# Editing a minibinder against a phage protein

The target is a phage protein from Enterobacterales, possibly a single domain of it.

Target sequence: MKNNNLNICDVISAATYSRQLNALLQNIFINGAEGCEKDNELLGLAYDIAGKVCIFMDKLEKENNK

Starting binder: SRAAIRQHKRLRKVAVKLRDMFKRIREEDEDEEIAEEAKEFEKDLDIMIEALDIRIAALKKGANPASPATLKRLAELKAMLN

This is the structural model for those sequences.
């Protein structure tokens, strides 16, 4: 953990938020939320971004645990 | 519907919190590699927030979010992610 201005709790919180984002998007895809198409490309874009964020936050979280 | 609007607003709120975290990392972290990655994710989350705003507006109007104008903007947003 070198000169990082973020404490480990903030990194864990951000990783938790990214997992929450993924869970909310998955729920919308499975249930087809009222007024939404299951295969909405806009929600697919959001899901792809959320996945990339989760991968990065998992990496950052692991590095801070060393 | 009102429930769908609320769900998308909740997504937007989480995305904004994450975008703000990446902004702080970009501005405050002395590790240039980490700051550069945070800059790219800040950009990606700004794109996600715009996409959610488009969808929320369509839901409020009861409009079909698959309109030709919306699909064109979505394609532009997808290109910006590359």

All structures and binding outcomes here are computer predictions, not measurements.

## The start of helix 1

Binder S1 hydrogen-bonds to target E34. Would the binder bind better or worse after S1->A?

Prediction: Neither, it should be similar. Alanine gives up the hydrogen bond, which apparently matters little. The starting binder remains the working design.

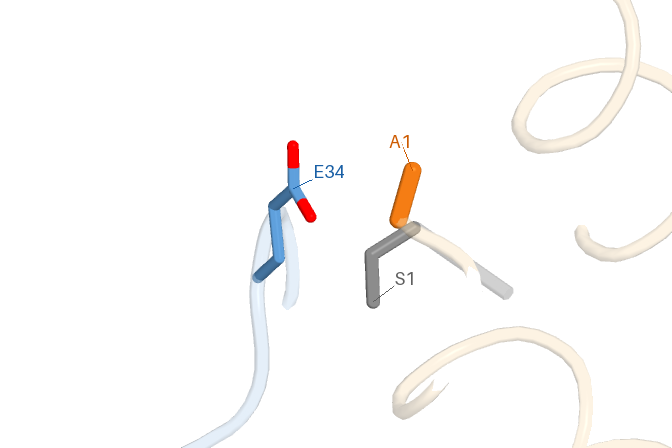
S1->A beside target E34, with the old side chain gray, the new one orange and target residues blue. Here and below, any dashes link polar atoms that lie close in one sampled model; the text goes by what most predictions agree on, which may be fewer bonds.

Binder R10 rests against target L24. Is R10->K a gain or a loss for binding?

Prediction: Seemingly a wash, and the edit is dropped. Lysine keeps the contact, probably because it offers a similar hydrocarbon stem.

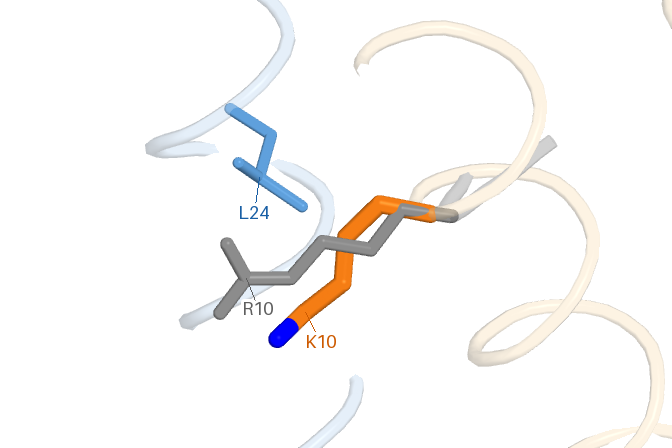
R10->K beside target L24.

## Helix 2 and its neighbours

Binder M48 touches target L21, A46 and I49. Does M48->A make a weaker binder?

Prediction: Not weaker; stronger, in fact, and this mutant becomes the working design. Alanine retains target A46 and I49, while binder I47 now reaches target I49 and binder I54 reaches target L42. A small side chain may let helix 2 settle closer.

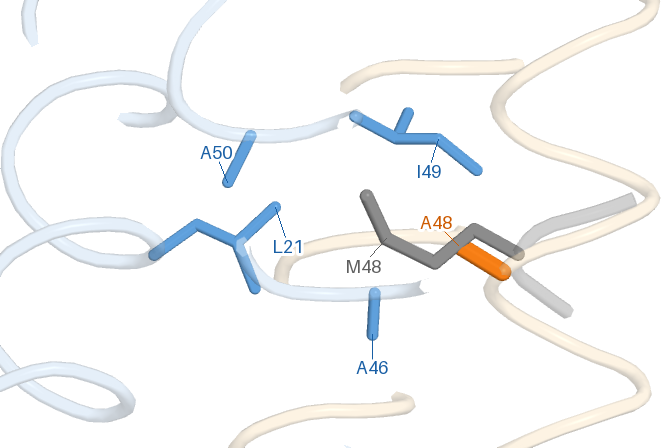
M48->A among target L21, A46, I49 and A50.

Binder M21 touches target D10 and A14. Binder R55 lies against target N40, L42 and L43 and hydrogen-bonds to the G35 backbone. Is binding better or worse after M21->Q and R55->I?

Prediction: Better, and both edits are kept. Q21 hydrogen-bonds to target D10 and touches S13 and A14, while I55 retains the two target leucines. Either the new bond or the nonpolar packing could be responsible.

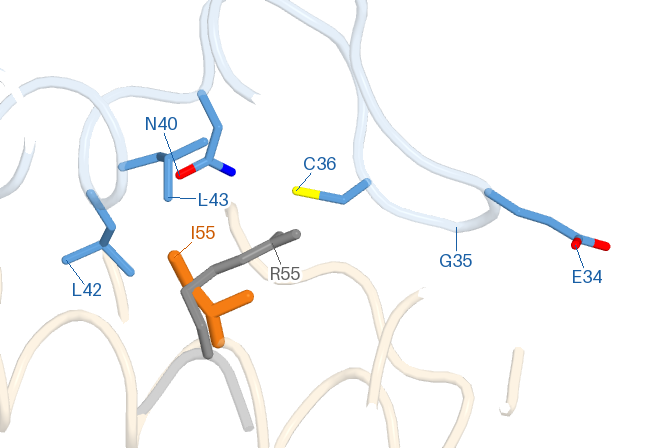
R55->I near target G35, N40, L42 and L43.

Binder E30, in a loop, grazes target N5, and binder I54 meets target L42. Are E30->K and I54->M a gain or a loss?

Prediction: Seemingly neither, so the working design stands. K30 sits more firmly against target N5, and M54 appears simply to take over the isoleucine's job.

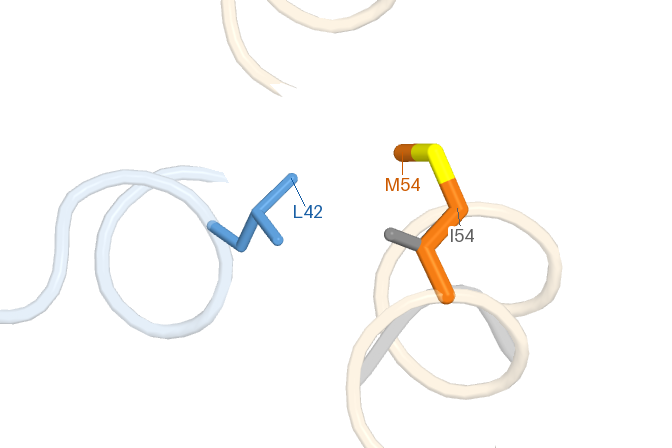
I54->M beside target L42.

## Across the helical face

In helix 1, binder L18 touches target A14, Y17, S18 and V53, and binder Q21 bonds to target D10. Binder L74 meets target E41, L42 and L45, and binder L81 meets target L45 and I49. Do L18->M, Q21->R, L74->V and L81->R weaken binding?

Prediction: Yes, it is far weaker, and the edits are discarded. The mutant cannot be placed reliably on the target, so there are no contacts to interpret. Replacing three interface leucines may disrupt nonpolar packing, but no single edit can be blamed.

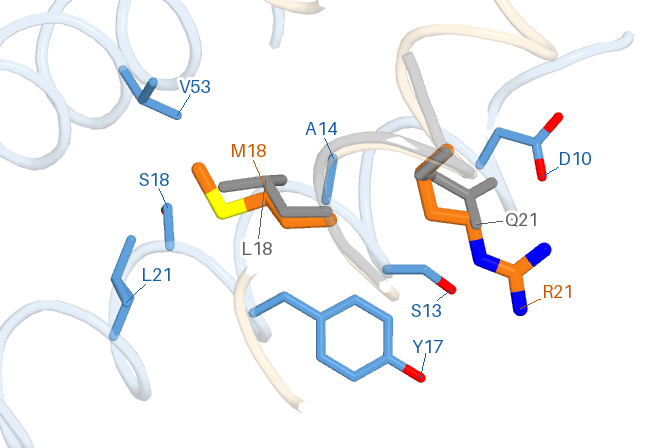
L18->M and Q21->R with target D10, A14, Y17, S18 and V53.

Binder A4 skims target A33 and E34, while binder K17, E37 and A51 touch target Y17, F56 and L42, respectively. Would binding be better or worse with A4->Y, K17->R, E37->H and A51->G?

Prediction: It should be similar, and none is kept. Y4 hydrogen-bonds to target D39, R17 and H37 keep their partners, and G51 loses its contact. Gains and losses may cancel.

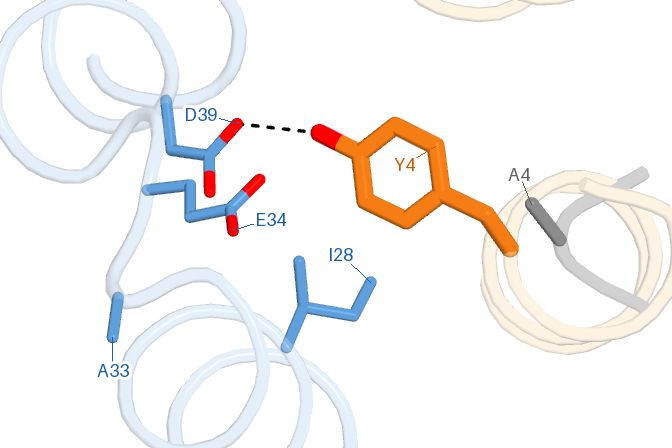
A4->Y near target I28, A33, E34 and D39.

In helix 2, binder I34 brushes target L60, and binder A48 sits against target A46 and I49. Is the mutant with I34->L and A48->F a gain or a loss?

Prediction: Seemingly a large loss, so it is set aside. L34 meets target F56 and L60, and F48 spreads over target L21, L42, L45, A46 and I49. Despite these added contacts, the ring may wedge the helices apart. That would fit alanine's advantage over methionine, although A48->F is not tested alone.

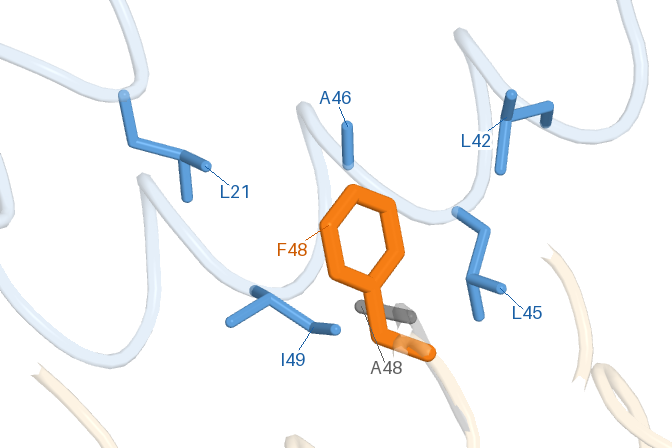
A48->F among target L21, L42, L45, A46 and I49.

Binder V14 touches target Y17 and L21, and binder F41 lies across target K52, V53 and F56. Binder I25 grazes target L6, D10 and A14, while binder R73 has no lasting partner. Do V14->E, I25->R, F41->K and R73->K make a weaker binder?

Prediction: Yes, a weaker binder, and the working design is unchanged. E14 loosens its contacts, R25 only skims the target, K41 keeps the same neighbours and K73 stays clear. Putting charges against largely nonpolar surfaces is a plausible cause.

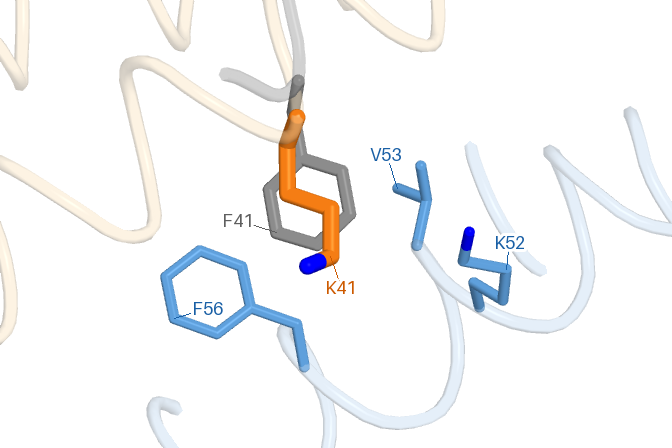
F41->K against target K52, V53 and F56.

## Helix 3

Binder T70 touches target L42, and binder K78 touches target L45. Is binding better or worse after T70->A and K78->Q?

Prediction: Better, and both are carried forward. A70 eases away from target L42, Q78 keeps its partner, and binder L71 now meets target E41. Helix 3 may sit more comfortably, though the contacts offer no clear explanation.

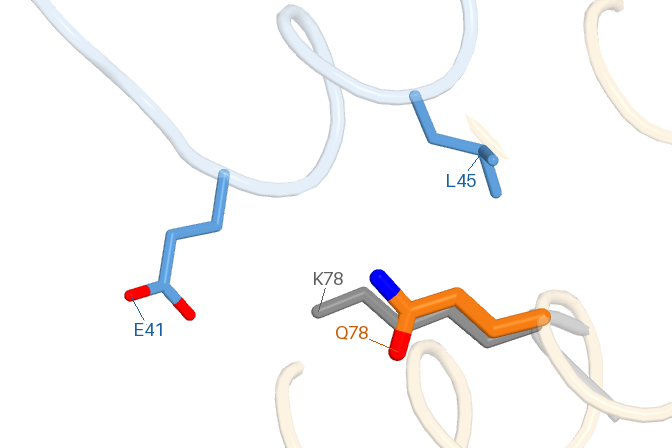
K78->Q beside target E41 and L45.

## Where the target's two ends meet

Binder Q21 bonds to target D10 and touches S13 and A14, while binder I34 now rests on target L6. Are Q21->F and I34->L a gain or a loss?

Prediction: Seemingly a gain, and both join the working design. F21 trades the hydrogen bond for contact with target D10, V11, A14, M57 and L60, and L34 touches target N4 and L6. The ring plausibly fills a mostly nonpolar hollow, though the leucine may also contribute.

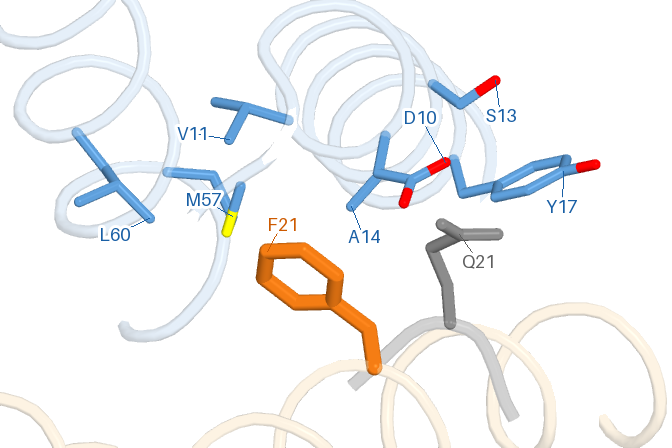
Q21->F among target D10, V11, A14, M57 and L60.

## The rim and nearby helix positions

Binder Q7 touches target I28, while binder N64, in a loop, makes no lasting contact. Do Q7->R and N64->S weaken binding?

Prediction: Not weaker, just equivalent, so the pair is dropped. R7 keeps target I28 and bonds to the target E34 backbone, while S64 stays free. A bond at the rim may gain little because water competes for it.

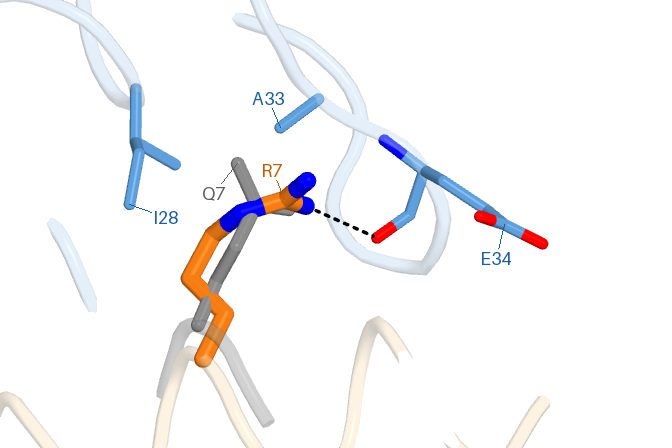
Q7->R near target I28, A33 and E34.

Binder Q7 touches target I28, and binder I55 meets target L42 and L43. In the loops, binder A66 grazes target N40 and binder L81 touches target I49. Would binding be better or worse after Q7->R, I55->E, A66->P and L81->V?

Prediction: Better, and all four are kept. E55 hydrogen-bonds to target N40 while retaining both leucines, and R7 again bonds to target E34. P66 stays off the target, V81 keeps its partner, and binder N82 gains a backbone hydrogen bond to target K52. Since Q7->R brings no evident benefit in the previous mutant, the other edits probably matter more.

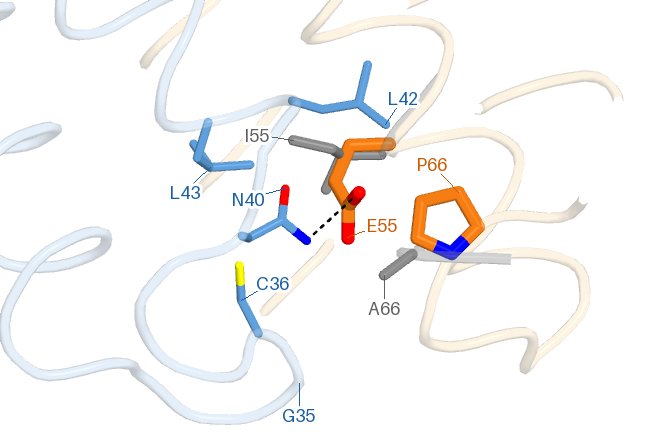
I55->E and A66->P near target N40, L42 and L43.

Binder K17 lies along target Y17. Is K17->I a gain or a loss?

Prediction: Seemingly a wash, so lysine stays. Isoleucine touches the same ring, while binder L18 loses target V53. The charge at this position appears unimportant.

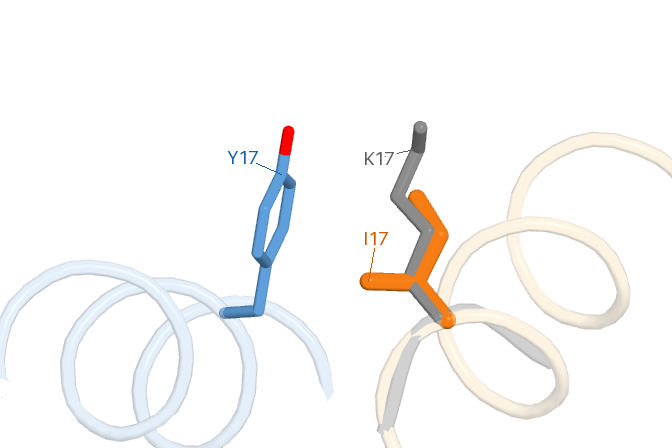
K17->I beside target Y17.

Binder N64 still has no stable partner on the target. Does N64->S alone make a weaker binder?

Prediction: No, an equivalent one, and asparagine stays. Serine also sits clear of the target, which likely explains the tie.

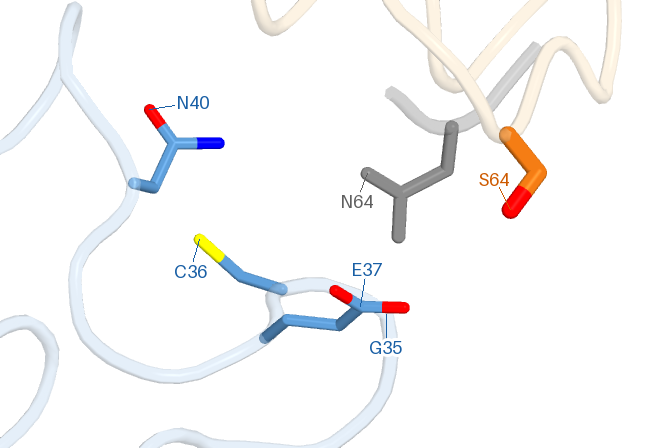
N64->S with target G35, C36, E37 and N40.

## The central patch and the binder's tail

Binder A15 brushes target L21, and binder L45 touches target I49 and V53. Binder Q78 meets target L45, and binder N82 has its backbone bond to target K52. Is binding better or worse after A15->W, L45->Y, Q78->E and N82->L?

Prediction: Far worse, apparently, and the mutant is discarded. No trustworthy bound arrangement emerges. Large rings may overcrowd the centre of the interface, but the four edits cannot be separated.

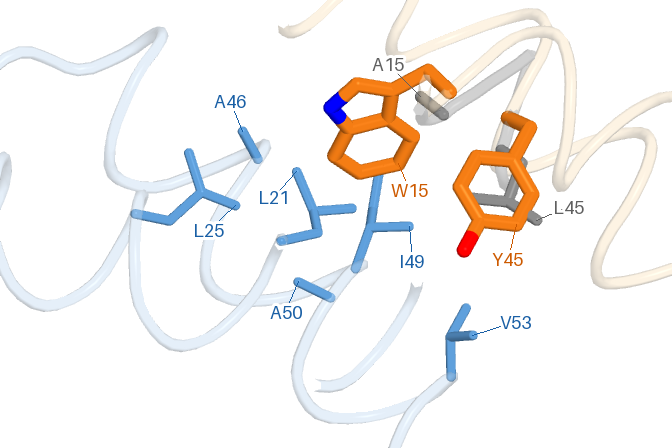
A15->W and L45->Y among target L21, L25, I49 and V53.

## What this target wants

The best design, predicted to bind far better than the starting binder, is: SRAAIRRHKRLRKVAVKLRDFFKRIREEDEDEELAEEAKEFEKDLDIAIEALDIEIAALKKGANPPSPAALKRLAELQAMVN

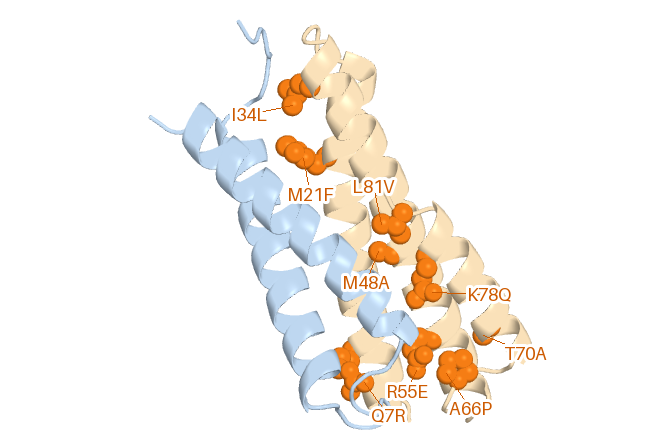
The final complex, with the target pale blue, the binder pale orange and side chains that differ from the start as orange spheres.

The predictions favor a continuous nonpolar face. Binder L11, V14 and L18 cover the target from A14 to L25, binder F22 and F41 meet target V53 and F56, and binder L45, L74 and V81 line the target from L42 to V53.

Size should match the site. Alanine is favored at binder position 48, the only improvement traced to a single edit. Phenylalanine appears to suit position 21, where it reaches target M57 and L60. At position 55, glutamate offers a stem for target L42 and L43 and a polar tip for target N40. Binder positions 1, 10, 17 and 64 tolerate the substitutions tried.

The predictions disfavor mutants that put large rings at binder positions 15, 45 and 48, or charges at 14, 25, 41 and 81. These warnings come from combined edits, so they point to a pattern more than to individual culprits: keep the centre nonpolar and uncrowded, and leave polar groups to the rim.